Scientist: Which surface of the target, the flagellar protein FliJ from Dyadobacter, does our nanobody cover?

The target sequence is MSNIHLYRQEYIRLLWVHTQQVSSLSAKVTEQRRALKLQQKRRIQSSGMLLGLVKKAFLKFTYISKLRELNQAFELDQAKLISMQQEELRKLKSSWESKYALIGGPLFQAS

The starting binder is EVQLVESGGGLVQAGGSLRLSCVASGIDISIYGLAWYRQPPGNERDWVATIIEGFTKYADSVKGRFTVSRDNAKNTLYLQMNSLEPEDTATYYCWDHDNLIWGQGTLVTVSS

Predicted starting complex, target first:
């Protein structure tokens, strides 16, 4: 198997690992948002009384605050994941460029 | 340099279909993986689907309704969207994982 095929195998495996990581993070935040929305729905239903305008506004404010915190945590986790994935890709490419220089010939430009 | 250009967005009724295109230049899409993301109004970008080497993975929310394909001769990635729902309303982006490059996006609006 040629060095280009071996590199391609490692690269594709890494892309699938990165895809699984993104899929998992997306699924987690989607479930967290759904759970928060259901909690808010129950709170409004249990307090839908004549006095409810001030309480409903308060519950809406707390829901929006919780959603903002959740979204901020997701943005931070995304940024960490992207940074880690960039570094892993750089290390993989650097490793194979070093090997290729020792062997000769073009590594990534099969044009 | 690597460039991705999305097209095919528009207004469509719920239950309808739409096909998005992403034309790539500066890379050979038959060798590299590409992905579709979408950004609903007022929200963050969310992963939709990835294709690597002809294999695909989809977000649970679009499985069975969306299909990714590519035409290597045209260096173009497609997203076929069927049974569209209002929740699919978003700007759809093509993503090149290797070069960390987005396209400009194409807007899809699904009316009820």

Colleague: It covers a long helical surface. The binder's CDR2 sits on a hydrophobic patch of target Ile12, Leu15 and Trp16, CDR1 meets target Tyr11, and CDR3 reaches target His18, Gln85 and Lys93. The framework extends to target Ser26 and Phe74. Numbering is sequential along each chain, with no antibody scheme. Every structure and binding outcome here is computed rather than measured.

Scientist: Call the best design so far the template. In the first trial, is the Ile31Gln and Asp98Met variant expected to keep, gain or lose binding?

Colleague: It is predicted to lose a great deal. In CDR3, Asp98 hydrogen-bonds to target Tyr11 and pairs with target Lys93, while Ile31 in CDR1 only grazes target Arg8. Methionine cannot form that salt bridge, a plausible cause, but the variant has no reliable pose to inspect.

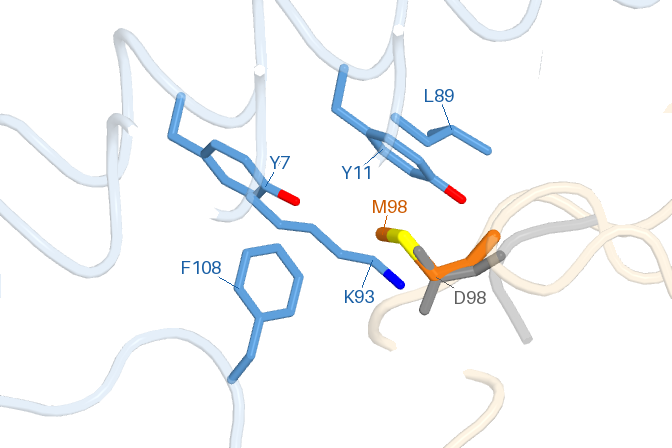
Asp98Met, with the old side chain gray, the new one orange, and target residues including Tyr11 and Lys93 blue. The close-ups each come from a single predicted structure, whose polar contacts are dashed; the text follows the consensus of the predictions, so the two can differ.

Scientist: With Ser30Phe and Tyr32Ile, would you call the binder stronger or weaker?

Colleague: Weaker, by prediction, and its placement is uncertain. In CDR1, Ser30 brushes target Arg8 and Tyr32 rests against target Tyr11. Either added bulk at 30 or the missing ring at 32 could be responsible.

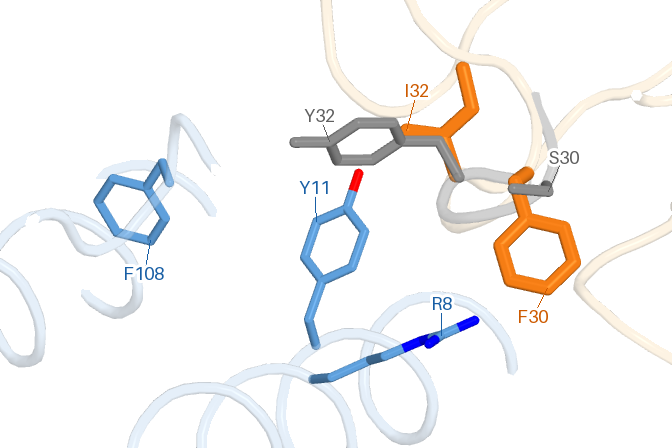
Ser30Phe and Tyr32Ile, laid onto the template's pose, near target Arg8 and Tyr11.

Scientist: If we introduce Tyr32Asn and Thr50Lys, should we expect improvement?

Colleague: No, expect a steep decline, with no dependable pose. The ring against target Tyr11 goes again, and a long, charged lysine may fit poorly where CDR2's compact Thr50 meets target Thr19.

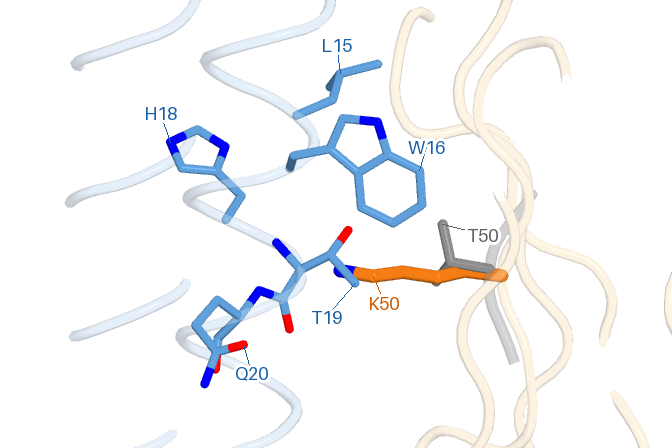
Thr50Lys, laid onto the template's pose, near target Leu15, Trp16 and Thr19.

Scientist: Would Tyr32Met with Thr50Ser keep, gain or lose binding?

Colleague: Keep it, according to the predictions. Their contacts with target Tyr11 and Thr19 become faint, but the binder shifts, bringing its Trp47 onto target Trp16 and its Glu44 away from the like-charged target Glu75. Those changes may compensate. The template stays.

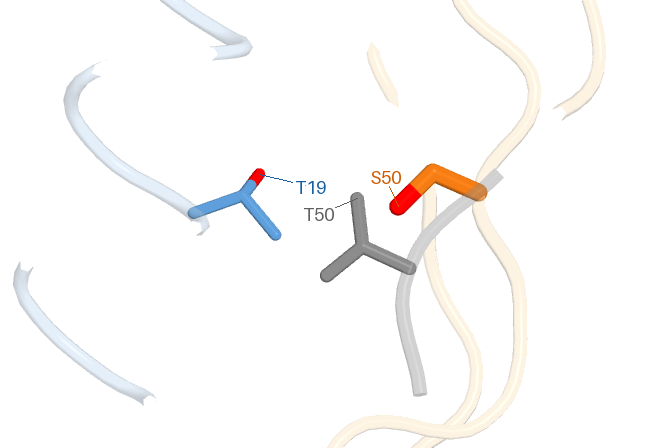
Thr50Ser beside target Thr19.

Scientist: Do Ile52Met and His97Ile make a stronger or weaker binder?

Colleague: A much weaker one, as modelled, without a trustworthy pose. Binder Ile52 touches all three residues of the hydrophobic patch. His97 in CDR3 lies against target Leu15, His18 and Gln85, and isoleucine cannot replace its hydrogen bond to that histidine. Either edit could matter.

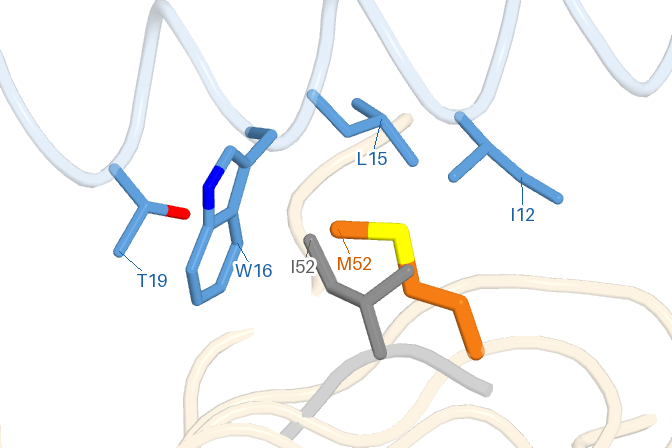
Ile52Met among target Ile12, Leu15, Trp16 and Thr19.

Scientist: Should Phe55Gln with His97Tyr improve things?

Colleague: No, expect no meaningful change. In CDR2, Gln55 still leans on target Trp16, so a ring seems dispensable there. Binder Tyr97 retains only target Leu15, and binder Asp98 loses its hydrogen bond to target Tyr11. The contacts don't explain why these losses are tolerated.

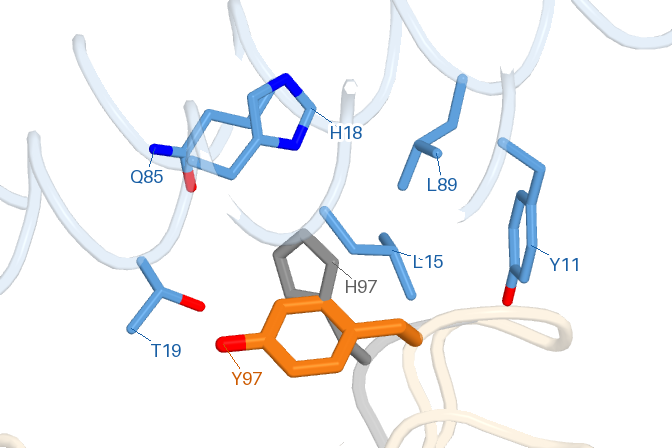
His97Tyr near target Leu15, His18 and Gln85.

Scientist: What is expected of binding with Ile52Val and Leu100Arg?

Colleague: It is predicted to hold level. In a shifted pose, the shorter Val52 keeps target Ile12 but trades Leu15 and Trp16 for Tyr11. In CDR3, Arg100 keeps leucine's contact with target Gln86 and adds a hydrogen bond to target Gln85. Gains and losses may cancel.

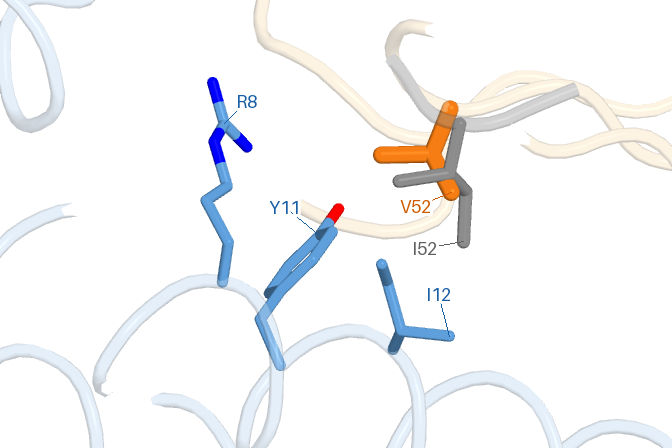
Ile52Val near target Tyr11 and Ile12, with the old binder laid onto the new pose.

Scientist: Stronger or weaker with Thr50Leu and Phe55Ile?

Colleague: Predicted weaker, and no clear pose emerges. Leucine may crowd target Thr19 where threonine fits, or branched isoleucine may sit awkwardly on target Trp16 where the flat ring lies.

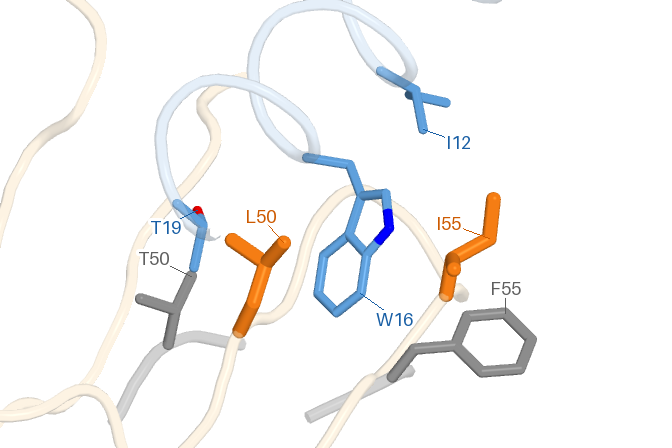
Thr50Leu and Phe55Ile by target Ile12, Trp16 and Thr19.

Scientist: Should we expect improvement from Ile52Phe and His97Gln?

Colleague: No, expect a decline. The pose is uncertain, so I can only infer that phenylalanine is too bulky for isoleucine's place on the hydrophobic patch, or that glutamine poorly mimics histidine against target His18.

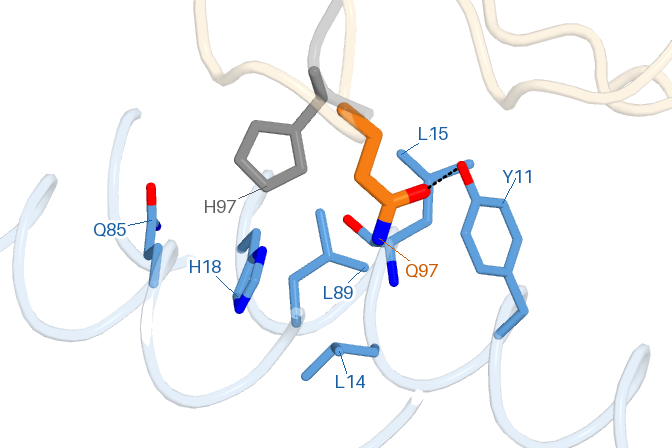
His97Gln near target Leu15, His18 and Gln85.

Scientist: Does a variant with Ile31Leu and Leu100Phe keep, gain or lose binding?

Colleague: It is predicted to gain, and becomes the template. Binder Leu100 reaches only target Gln86, whereas Phe100 also covers target Ile82 and Gln85, a spread that suits a broad ring. Binder Leu31 just skims target Arg8 and Tyr11. The pose also shifts, letting the backbone of binder Gly33 hydrogen-bond to target Tyr11, so neither edit can take sole credit.

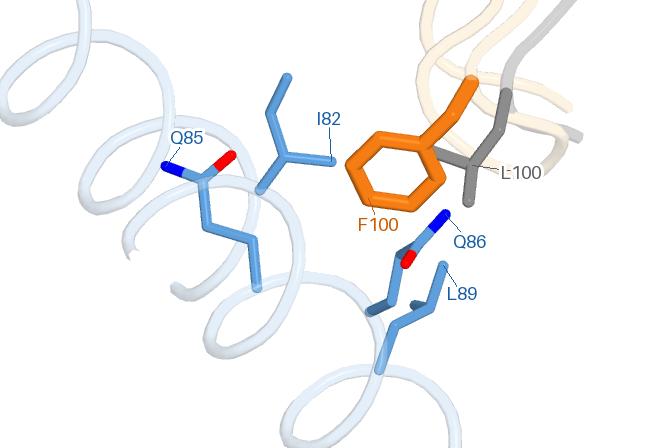
Leu100Phe with target Ile82, Gln85, Gln86 and Leu89.

Scientist: Would Phe55Ser alone make that template stronger or weaker?

Colleague: Stronger, as computed, and it is carried forward. Phe55 lies on target Ile12 in that template, while Ser55 meets target Trp16. The binder resettles, losing its Gly33 hydrogen bond but gaining others from its Leu31 backbone to target Arg8 and its Asn43 to target Asn71. A small side chain may permit this seating.

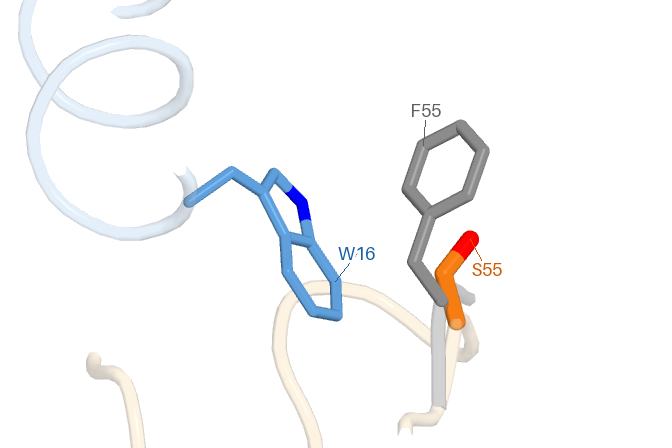
Phe55Ser beside target Trp16, with the old binder laid onto the new pose.

Scientist: If we add Gly33Met and Leu34Met, should the binder improve?

Colleague: Yes, improvement is expected, and both join the template. In CDR1, Gly33 hardly reaches target Tyr11 and Leu15, while Met33 lays a flexible hydrophobic chain on that leucine. Binder His97 exchanges target Leu15 for Gln85. Position 34 has no persistent target contact either way, though it could act indirectly.

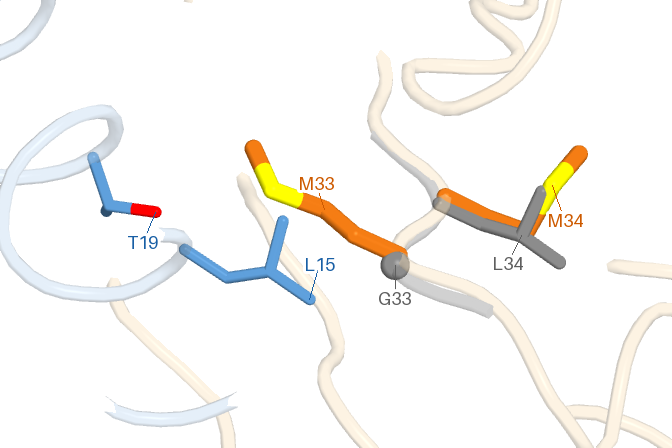
Gly33Met and Leu34Met with target Leu15 and Thr19.

Scientist: Is binding kept, gained or lost with Ile52Val and Phe100Leu?

Colleague: A large loss is predicted. Val52 still touches the whole hydrophobic patch, but Leu100 gives up target Ile82, Gln85 and Leu89, keeping only Gln86. That points toward the missing ring, although this trial doesn't isolate it.

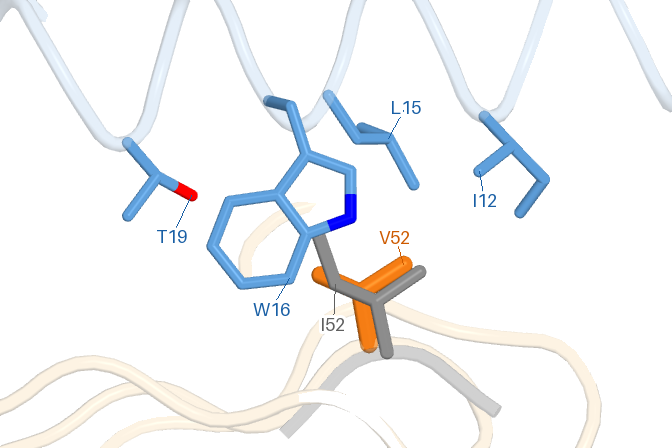
Ile52Val among target Ile12, Leu15 and Trp16.

Scientist: And Met33Gly with Lys57Phe, stronger or weaker?

Colleague: Far weaker in the predictions. Gly33 regains its backbone bond to target Tyr11 but loses the packing on target Leu15. In CDR2, Lys57 lies along target Trp16 and Thr19, whereas Phe57 meets target Ile12. The binder moves, breaking its backbone hydrogen bonds to target Arg8 and Gln78, which may add to the cost.

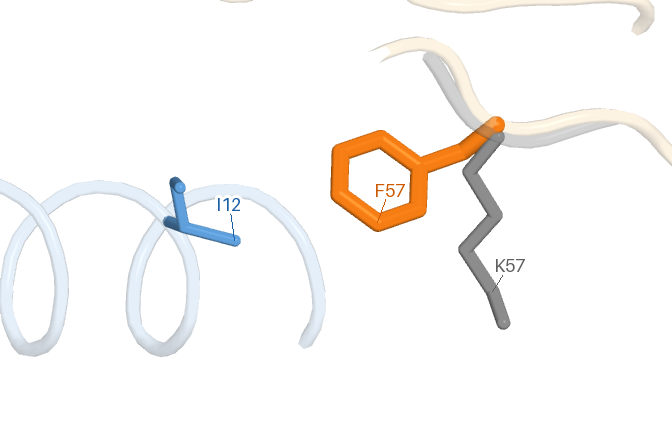
Lys57Phe near target Ile12, with the old binder laid onto the new pose.

Scientist: Would Glu53Ser bring an improvement?

Colleague: No, expect much the same binding, so the template stands. CDR2's Glu53 forms a salt bridge with target Arg8 and rests on target Ile12, which serine scarcely reaches. Binder Leu31 also loses its bond to that arginine. Perhaps water competes for these polar groups, making their pairing worth little.

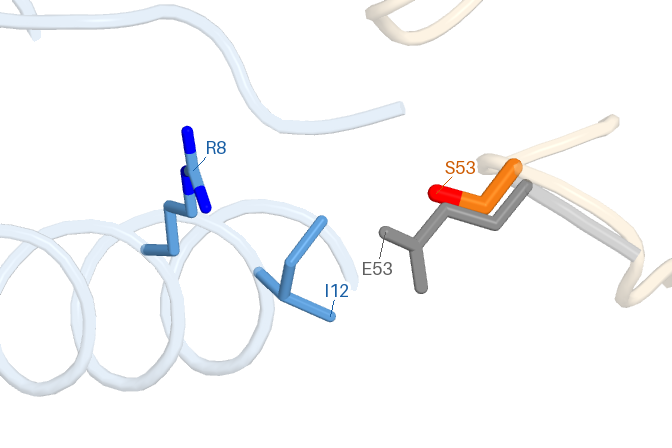
Glu53Ser near target Arg8 and Ile12.

Scientist: Does Ser55Phe keep, gain or lose binding?

Colleague: It is expected to lose binding. Both side chains touch target Trp16, so the contacts offer no explanation, but the result agrees with the earlier opposite edit.

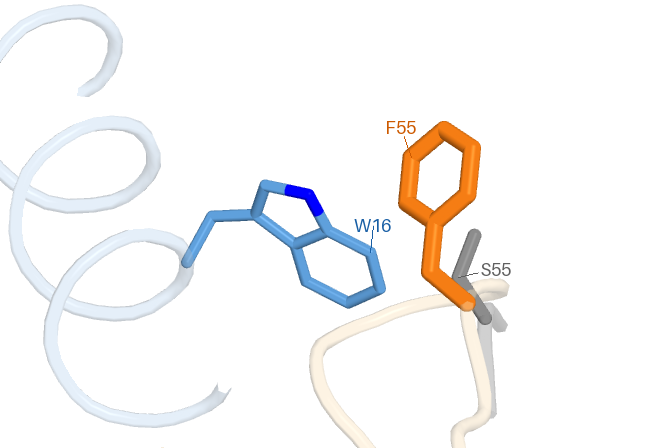
Ser55Phe beside target Trp16.

Scientist: Would you call Trp95Met stronger or weaker?

Colleague: Much weaker, as modelled, with no credible pose. Trp95 in CDR3 only grazes target Ile82, too little to explain the drop. Its large ring may instead support the binder's own loop.

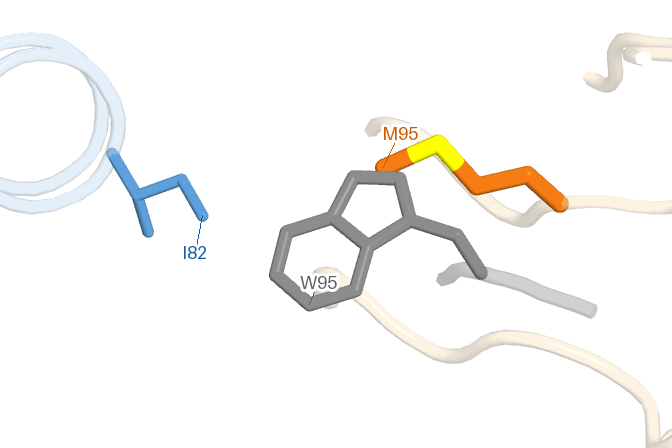
Trp95Met near target Ile82.

Scientist: Should Leu31Met with Met33Arg improve the binder?

Colleague: No, expect a large decline. Met31 lacks leucine's backbone bond to target Arg8 and makes only glancing contacts. Arg33 still touches target Leu15 and adds a hydrogen bond to target Thr19, but placing a charge by the hydrophobic patch may cost more than that bond returns.

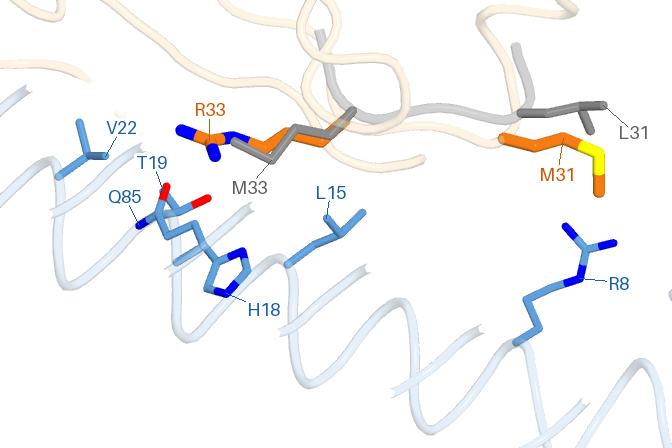
Met33Arg and Leu31Met with target Arg8, Leu15 and Thr19.

Scientist: Which design is best overall?

Colleague: The template carrying Ile31Leu, Gly33Met, Leu34Met, Phe55Ser and Leu100Phe. It is predicted to bind far better than the start, with a confidently modelled interface.

Its sequence is EVQLVESGGGLVQAGGSLRLSCVASGIDISLYMMAWYRQPPGNERDWVATIIEGSTKYADSVKGRFTVSRDNAKNTLYLQMNSLEPEDTATYYCWDHDNFIWGQGTLVTVSS

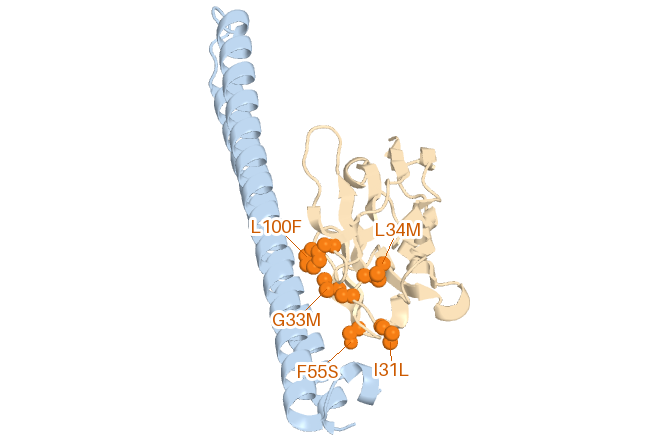
The whole final complex, target pale blue and binder pale orange, with side chains that differ from the start as orange spheres.

Scientist: What does this target want from a binder?

Colleague: The predictions favor hydrophobic cover in two places: binder Ile52 and Met33 around target Leu15, and a ring at binder 100 across target Ile82, Gln85, Gln86 and Leu89. They prefer small serine to phenylalanine at binder 55, and favor keeping Trp95. Around these, the best design retains compact Thr50 on target Thr19, Lys57 along target Trp16, His97 bonded to target His18, and acidic Asp98 facing target Lys93. Framework residues 43 to 47 add packing and hydrogen bonds, while binder Glu53 seems replaceable.

The predictions discourage positive charge at binder 33 or 50, larger side chains at 50 or 52, and removing the acid at 98. Only positions 53, 55 and 95 are edited alone, so the other preferences remain inferences from paired edits.